# Nanobody variants against an archaeal NIPSNAP domain-containing protein

The target was a NIPSNAP domain-containing protein from Archaea: MIMVSYGRFKEFKANLWQDWFNKEGNIQKLKEALPNGAKYLGAYLIVNGTADYDFEIWYELDNWAVIDVWRDHAKWYEFYEEKVKEIGVFDKWTRSRFLRTIHDVIVFEPKP

The starting binder was a nanobody, numbered sequentially along its chain: QGQLVESGGGLVQPGGSLRLSCADAGSLFSRYFMAWYRQAPGKERELVARISIKGETKYADFVKGRFTISRDNAKSTLYLQMNSLKPEDTAMYYCARKEFEGFAYEDYWGQGTRVTVSA

This is the structural model for those sequences.
């Protein structure tokens, strides 16, 4: 199951978010803060006005139970509150979407 | 609607104790990380302590074992026991509910309760 979290930056803050992800070790800190059953897939800036939000972060979840575990996962809370929130880049508006494949795994996951 | 209402502030001598309470009028209290923050005049709001849904605690370094955060989910109430108070603890104290959304946390604040430690 895929979780896509998305949101909007405060005015003119996109570069701070990009700089944070490009800083050595920050993606690794994010990965280490995740609960068991969640995997970081990538983070993306939305190309110039092609959506009504500014960025996405993609995760793979083993199942729905991972969401409940994540809500009470102290490592993630500390990571967000101490490392991410201090960047000061997010509008108060953040949401998540959940995706599953429309096809069987064989159609989308050939052994590359 | 989950409004947060802090109480228990007041004037206390150095070395004294106070117990702050934060009542959450909402029915979902047990589903949130909760925290205490403080703000002295002319300074930025700073974390004092936070408590997870399961009761795991963390404290700011300046607390040094003097304060204890706790929660009572049956009463939808967050507490801060403050002992060995110092004049530098003088501040407005705020309760915060940490609402988990899109794996970000949004702060929902109470109105605050004032603590004054007279030198």
């Amino acid at each position: 199951m895929i979780m896509v979290s998305y949101g909007r930056f405060k005015e003119f803050k996109a570069n701070l978010w990009q700089d944070w992800f490009n800083k050595e070790g920050n993606i690794q800190k994010l990965k280490e803060a995740l609960p068991n059953g969640a995997k970081y897939l990538g983070a993306y800036l939305i190309v110039n006005g092609t959506a009504d939000y500014d960025f996405e972060i993609w995760y793979e979840l083993d199942n729905w139970a991972v969401i409940d575990v994540w809500r009470d996962h102290a490592k993630w809370y500390e990571f967000y509150e101490e490392k991410v929130k201090e960047i000061g880049v997010f509008d108060k508006w953040t949401r998540s979407r959940f995706l599953r494949t429309i096809h069987d795994v064989i159609v989308f996951e050939p052994k590359p | 609607q989950g409004q947060l209402v802090e109480s228990g502030g007041g004037l206390v001598q150095p070395g004294g104790s106070l117990r702050l309470s934060c009542a959450d009028a909402g029915s979902l209290f047990s589903r949130y990380f909760m925290a205490w923050y403080r703000q002295a005049p002319g300074k930025e709001r700073e974390l004092v302590a936070r408590i997870s849904i399961k009761g795991e605690t963390k404290y700011a370094d300046f607390v040094k074992g003097r304060f204890t955060i706790s929660r009572d989910n049956a009463k939808s109430t967050l507490y801060l026991q403050m002992n060995s108070l110092k004049p530098e603890d003088t501040a407005m104290y705020y309760c915060a509910r940490k609402e988990f959304e899109g794996f970000a946390y949004e702060d929902y604040w109470g109105q605050g309760t004032r603590v004054t430690v007279s030198a």

All structures and binding outcomes described here were computed rather than measured.

## 1. Leucine in place of Phe103

The first mutant placed leucine at binder position 103 in CDR3, where phenylalanine had rested against the target's Ser5, Ile57, Tyr59 and Trp76 and made a backbone hydrogen bond to Trp76. Compared with the starting design, the swap produced tighter predicted binding. Leucine kept that bond and settled among target Met3, Tyr59, Trp70 and Trp76, perhaps fitting more easily than the bulky ring. This mutant became the template, the best design so far and the basis for further swaps.

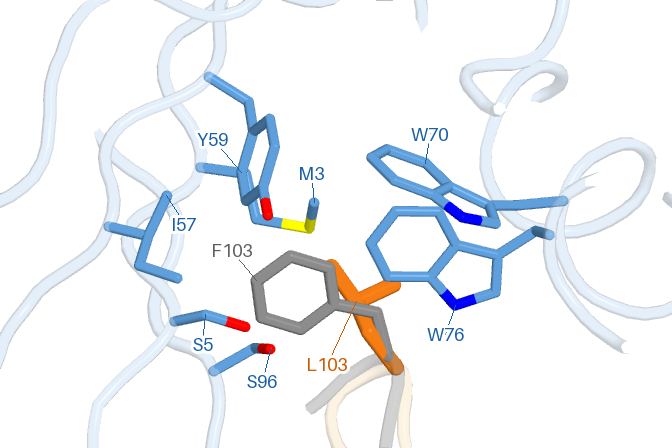
Leucine (orange) in place of binder Phe103 (gray), with target residues in blue, including Met3, Tyr59, Trp70 and Trp76. Here and below, any dashes link polar atoms that lie close in one sampled model; the text counts only contacts that most of the models share.

## 2. Valine in place of Tyr105

Valine replaced Tyr105 of CDR3, which had lain against target Trp76, Tyr77 and Tyr80 and hydrogen-bonded to the backbone of Arg71. The mutant was expected to bind less avidly than the template. Valine reached only Tyr77 and Tyr80, and contacts lapsed elsewhere, including that of binder Arg50 with Tyr77, although binder Phe100 now met Trp76. A short, branched side chain probably covered this aromatic patch poorly.

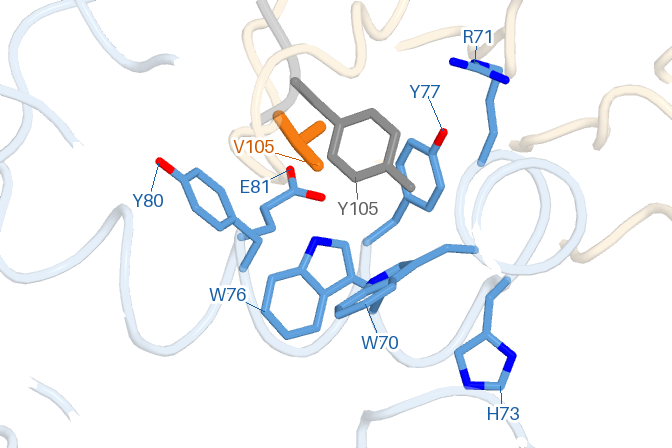
Valine in place of binder Tyr105, beside target Arg71, Trp76, Tyr77 and Tyr80.

## 3. Arginine in place of Lys54

In CDR2, arginine replaced Lys54, which had touched target Asp72 and bonded to it through the binder's backbone. The swap likely left complex formation unaffected, and the template was retained. Arginine stayed against Asp72 and formed a salt bridge with it, apparently an even trade between positive side chains.

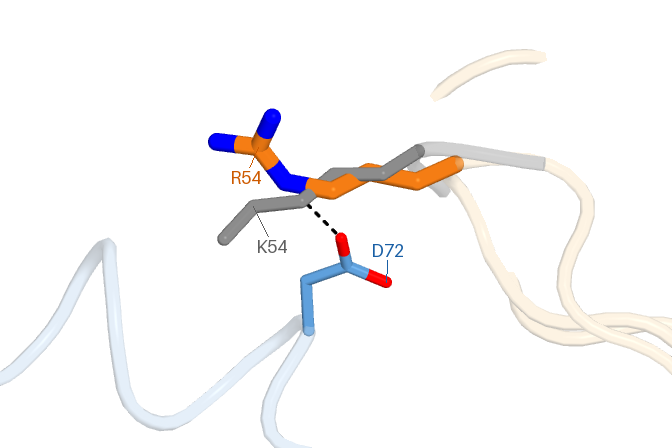
Arginine in place of binder Lys54, beside target Asp72.

## 4. Valine in place of Phe33

Phe33 of CDR1, which had leaned on target Asp72 and Tyr77, was changed to valine. Relative to the template, this produced looser modelled binding. Valine only grazed target Arg71 and Asp72, and binder Lys58 lost its salt bridge to target Glu82. The side chain seemed too short to reach Tyr77, a loss that a new hydrogen bond from binder Lys98 to that residue did not offset.

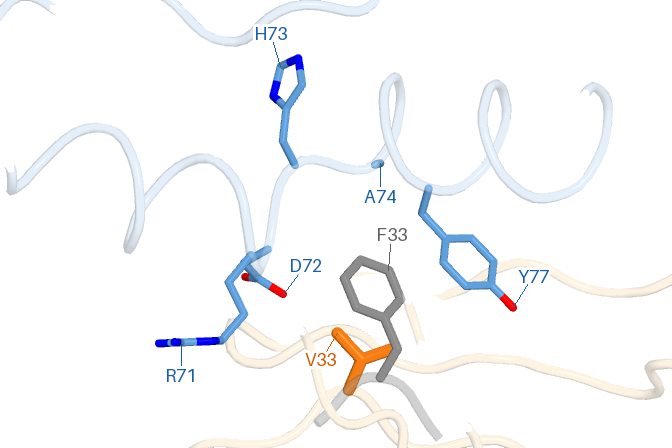
Valine in place of binder Phe33, near target Arg71, Asp72 and Tyr77.

## 5. Arginine in place of Lys54 and leucine in place of Lys98

This mutant paired arginine at binder position 54, beside target Asp72, with leucine at position 98 in CDR3. Lys98 had lain along target Tyr77 and formed a salt bridge with Glu81, close to the like charge of Lys85. The mutant was predicted to bind far less avidly than the template, and it could not be placed reliably on the target. Since the arginine alone had been neutral, leucine was the probable cause, lacking both the reach and the charged tip of lysine.

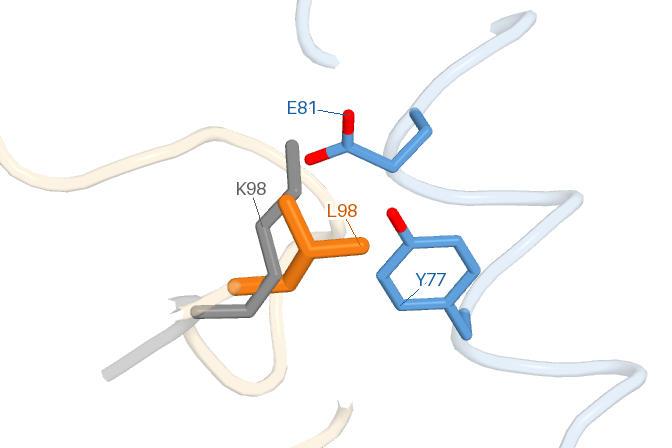
Leucine in place of binder Lys98, superimposed on the template's pose near target Tyr77 and Glu81.

## 6. Asparagine in place of Tyr105

Asparagine was substituted for binder Tyr105, whose ring had met target Trp76, Tyr77 and Tyr80. The swap likely disfavored complex formation to a large degree. No dependable model of the complex emerged, but a small polar amide would presumably be a poor partner for those aromatic side chains.

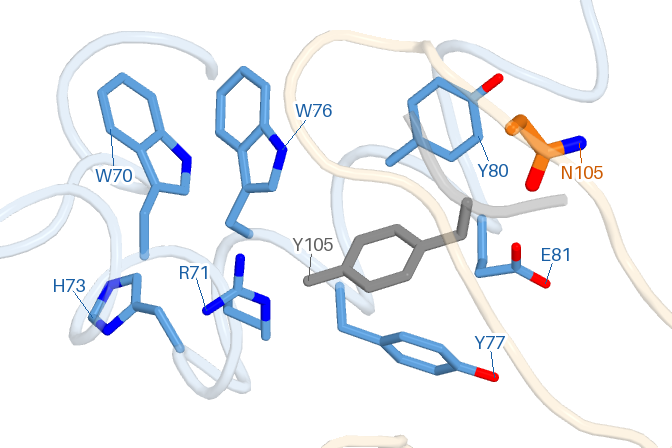
Asparagine in place of binder Tyr105, overlaid on the template's pose beside target Trp76, Tyr77 and Tyr80.

## 7. Asparagine in place of Asp107

Asp107 of CDR3, which had formed a salt bridge with target Lys85 while lying near the negative Glu81, was exchanged for asparagine. Against the template, the swap produced looser computed binding. Asparagine held no lasting contact with the target. As the two side chains are similar in size, the attraction to Lys85 had probably outweighed any repulsion from Glu81.

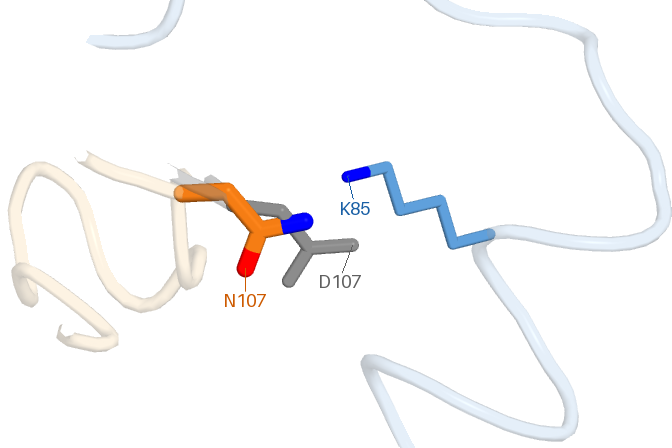
Asparagine in place of binder Asp107, near target Lys85.

## 8. Methionine in place of Phe33

Methionine replaced binder Phe33, the neighbor of target Asp72 and Tyr77. The mutant was expected to bind much as the template did, and it was not carried forward. Methionine still reached Tyr77, unlike valine, suggesting that hydrophobic reach mattered more here than aromaticity. Binder Lys98 meanwhile lost its salt bridge to target Glu81 and gained a hydrogen bond to Tyr77.

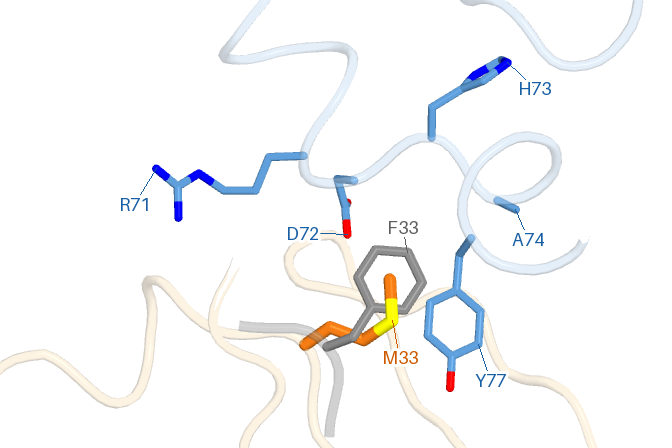
Methionine in place of binder Phe33, near target Asp72, Ala74 and Tyr77.

## 9. Leucine in place of Tyr105

Leucine was introduced at binder position 105, where tyrosine had covered target Trp76, Tyr77 and Tyr80. By prediction, the swap strongly disfavored complex formation relative to the template. The binding geometry was too uncertain to interpret. Hydrophobicity alone thus appeared insufficient, pointing to a need for a flat ring, though why leucine fared worse than valine remained unexplained.

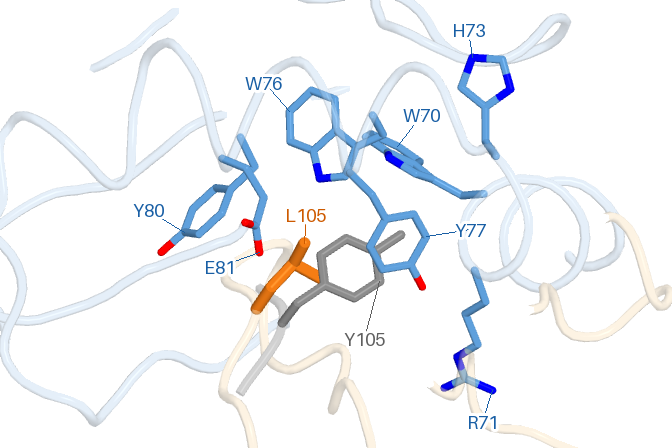
Leucine in place of binder Tyr105, with target Trp76, Tyr77 and Tyr80.

## 10. Asparagine in place of Tyr32

In CDR1, asparagine replaced Tyr32, which had made no persistent contact with the target. Compared with the template, the swap produced tighter predicted binding, and this mutant became the new template. Asparagine merely brushed target Arg71, while binder Arg31 gained a backbone hydrogen bond to that residue and binder Tyr105 lost its own bond to it. These contacts did not clearly explain the gain, which may have come from an adjustment of the loop.

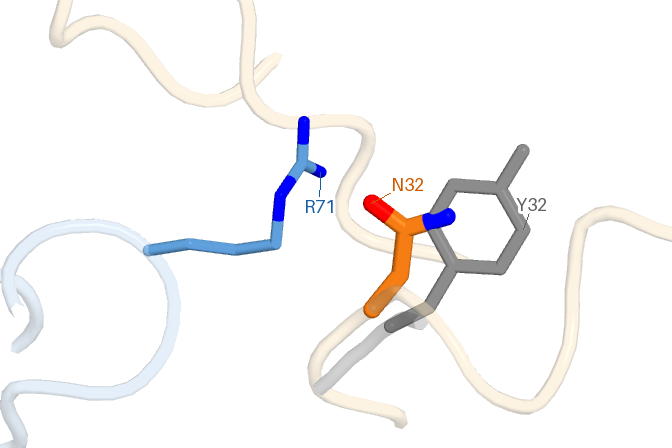
Asparagine in place of binder Tyr32, near target Arg71.

## 11. Lysine in place of Ala104

Ala104 of CDR3, which had sat against target Tyr80, was changed to lysine. The mutant was predicted to bind about as avidly as the template, so alanine stayed. Lysine kept the Tyr80 contact, extended to target Phe90 and hydrogen-bonded to Thr94. The cost of ordering a long, flexible side chain may have cancelled these additions.

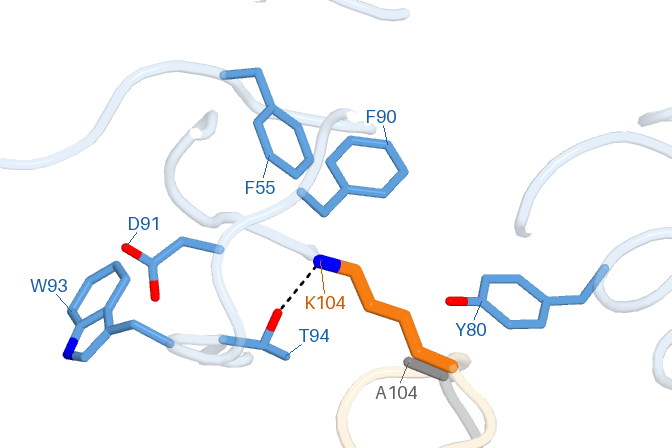
Lysine in place of binder Ala104, among target Tyr80, Phe90 and Thr94.

## 12. Tryptophan in place of Glu56 and tyrosine in place of Glu101

Tryptophan replaced Glu56 of CDR2, which had skimmed target Asp72 and Ala74, and tyrosine replaced Glu101 of CDR3, which had formed a salt bridge with target Arg95. Together the swaps likely disfavored complex formation severely. Tryptophan rested on Ala74, tyrosine made only glancing contact with target Thr94, and binder Lys58 parted from target Glu78. Lost charge pairing in both loops was a plausible cause, but neither swap could be blamed individually.

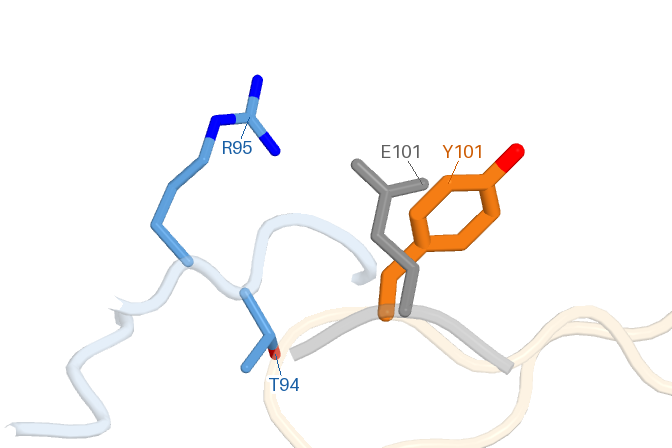
Tyrosine in place of binder Glu101, near target Thr94 and Arg95.

## 13. Histidine in place of Lys54

Histidine was substituted for binder Lys54, which had contacted target Asp72. Relative to the template, the swap produced equivalent modelled binding and was not kept. Histidine lay against Asp72 and hydrogen-bonded to it, so the aspartate seemed to accept several kinds of polar partner.

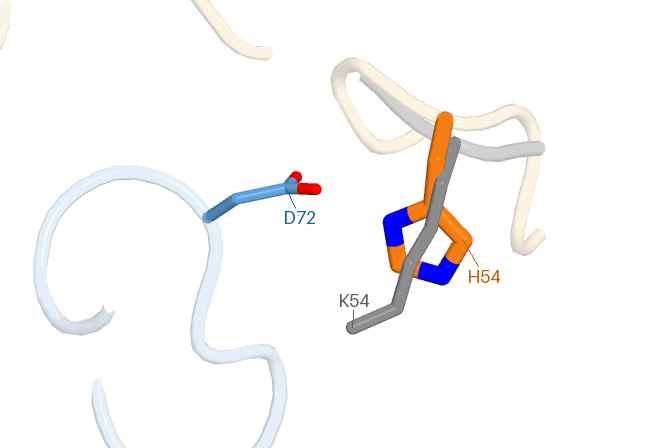
Histidine in place of binder Lys54, beside target Asp72.

## 14. Asparagine in place of Lys98

Binder Lys98, which had run along target Tyr77 to pair with Glu81, was shortened to asparagine. The mutant was expected to bind far less avidly than the template. It adopted no trustworthy bound arrangement. Because the methionine mutant at position 33 had lost the Glu81 bridge without penalty, lysine's value probably lay in its reach to Tyr77 as well as its charge.

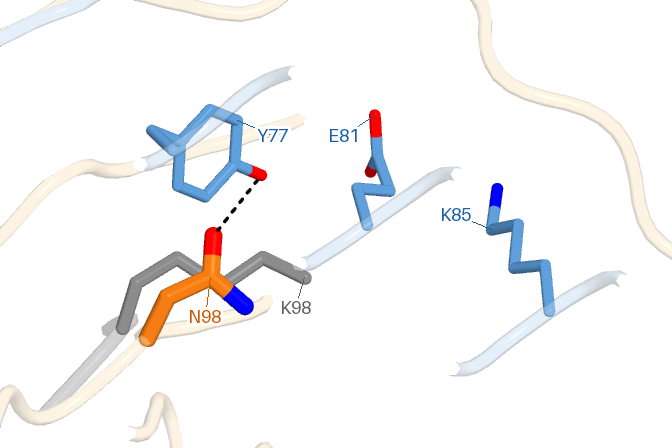
Asparagine in place of binder Lys98, with target Tyr77, Glu81 and Lys85.

## 15. Tyrosine in place of Phe100

Tyrosine replaced Phe100 of CDR3, which had pressed against target Trp70 and Arg71. The swap likely left complex formation unchanged, and the template kept phenylalanine. Tyrosine held on to Arg71 but not Trp70, while binder Tyr105 regained its hydrogen bond to the Arg71 backbone. These small shifts may have balanced out.

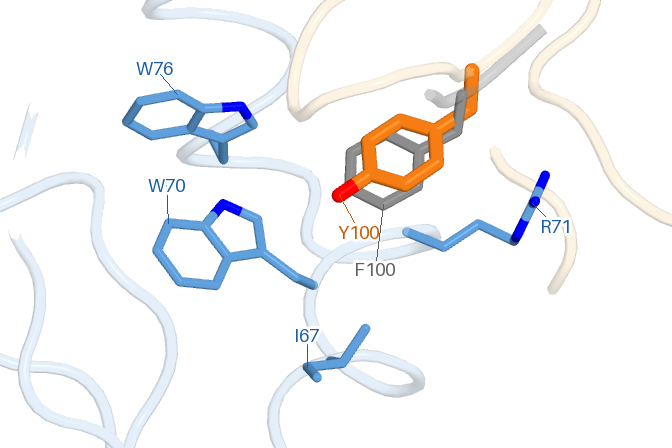
Tyrosine in place of binder Phe100, near target Trp70 and Arg71.

## 16. Glycine in place of Leu103 and phenylalanine in place of Tyr105

Glycine replaced binder Leu103, which had nestled among target Met3, Tyr59, Trp70 and Trp76, and phenylalanine replaced binder Tyr105, which had faced target Trp76, Tyr77 and Tyr80. Compared with the template, the pair produced tighter predicted binding, and both swaps were carried forward.

Glycine retained only the backbone hydrogen bond to Trp76. Phenylalanine preserved the aromatic contacts and added a backbone hydrogen bond to target Lys85. Nearby, binder Glu101 gained hydrogen bonds to target Ser96, and binder Glu106 bonded to the backbone of target Trp93. CDR3 may have settled more closely against the target, although the contribution of each swap was not isolated.

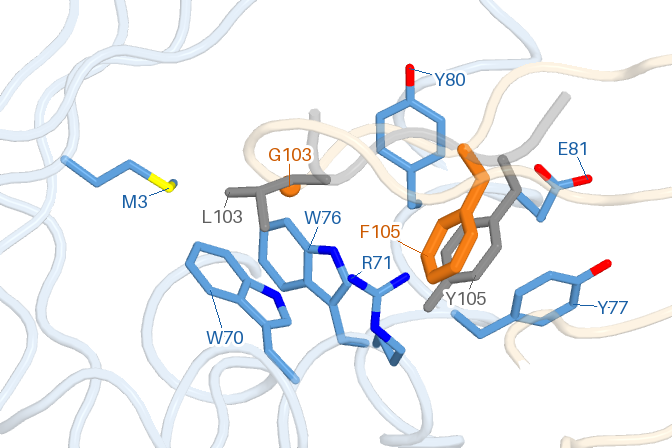
Glycine in place of binder Leu103 and phenylalanine in place of Tyr105, with target Met3, Trp70, Trp76, Tyr77 and Tyr80.

## 17. Serine in place of both Lys98 and Tyr108

Serines replaced two CDR3 residues: Lys98, the partner of target Tyr77 and Glu81, and Tyr108, which had no stable target contact. The mutant was predicted to bind much less avidly than the template. Its position on the target could not be established. The result agreed with the other losses of Lys98, but an effect of the swap at position 108 could not be excluded.

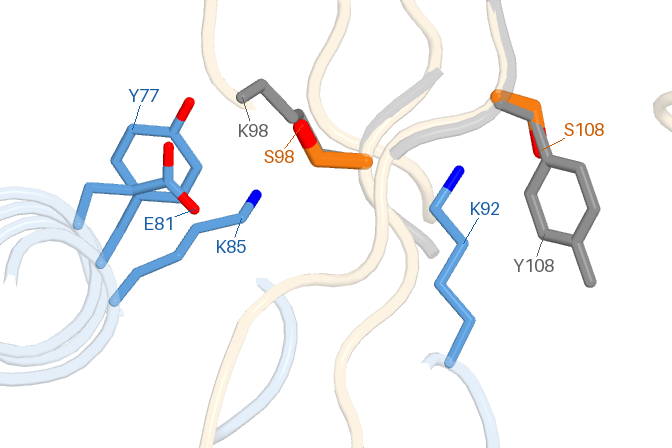
Serines in place of binder Lys98 and Tyr108, superimposed on the template's pose near target Tyr77, Glu81, Lys85 and Lys92.

## 18. Lysine in place of Arg31 and leucine in place of Gly102

Lysine replaced Arg31 of CDR1, which had lain near the similarly charged target Arg71, and leucine replaced Gly102 of CDR3, whose backbone had hydrogen-bonded to target Ser5. The combination likely disfavored complex formation greatly. Lysine scarcely met Arg71. Leucine kept the Ser5 bond and contacted target Met3, Ile67, Ser96 and Phe98, but binder Glu101 lost its packing against target Arg95 and its bonds to Ser96. The added bulk may have displaced the loop, though the swaps were not tested separately.

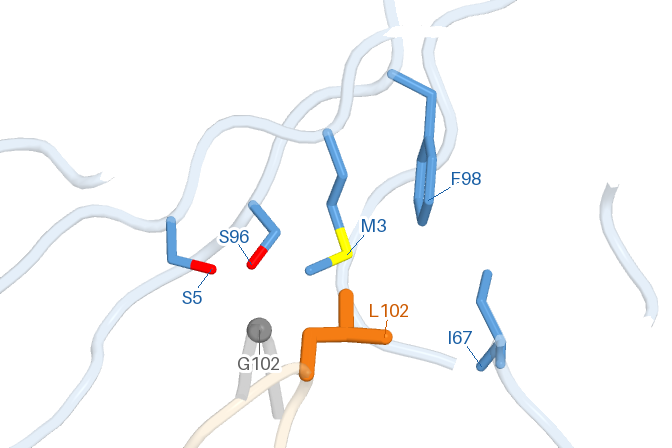
Leucine in place of binder Gly102, among target Met3, Ser5, Ile67, Ser96 and Phe98.

## The best design and the target's preferences

Mutant 16 ranked highest, with predicted binding far better than that of the starting design. It carried asparagine in place of Tyr32, glycine in place of Phe103 and phenylalanine in place of Tyr105, and its interface was modelled with confidence.

Its sequence was: QGQLVESGGGLVQPGGSLRLSCADAGSLFSRNFMAWYRQAPGKERELVARISIKGETKYADFVKGRFTISRDNAKSTLYLQMNSLKPEDTAMYYCARKEFEGGAFEDYWGQGTRVTVSA

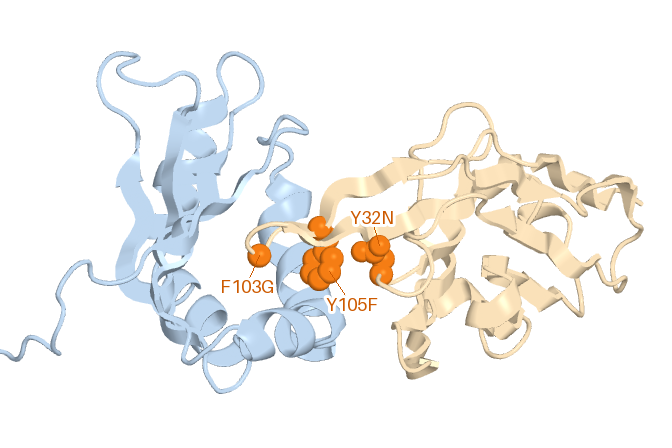
The final complex, with the target pale blue, the binder pale orange and the side chains differing from the start as orange spheres.

The predictions favored a binder that covered the target's helical Trp76, Tyr77 and Tyr80 with an aromatic ring at position 105, supported at Tyr77 by lysine at 98 and by phenylalanine or methionine at 33. Around this core they favored complementary charges, with binder Lys98 opposite target Glu81 and binder Asp107 opposite target Lys85. The best model also paired binder Arg50 and Lys58 with target Glu78, and its CDR3, with glycines at 102 and 103, brought Glu101 and Glu106 against target residues 92 to 96. Asparagine was preferred to tyrosine at binder position 32, while positions 54, 100 and 104 tolerated the alternatives tried singly.

The predictions argued against nonaromatic residues at binder position 105, a short side chain at 33, and the loss of Lys98 or Asp107. On the evidence of paired swaps only, they also discouraged aromatic replacements for Glu56 and Glu101, and added bulk at 102 alongside lysine at 31.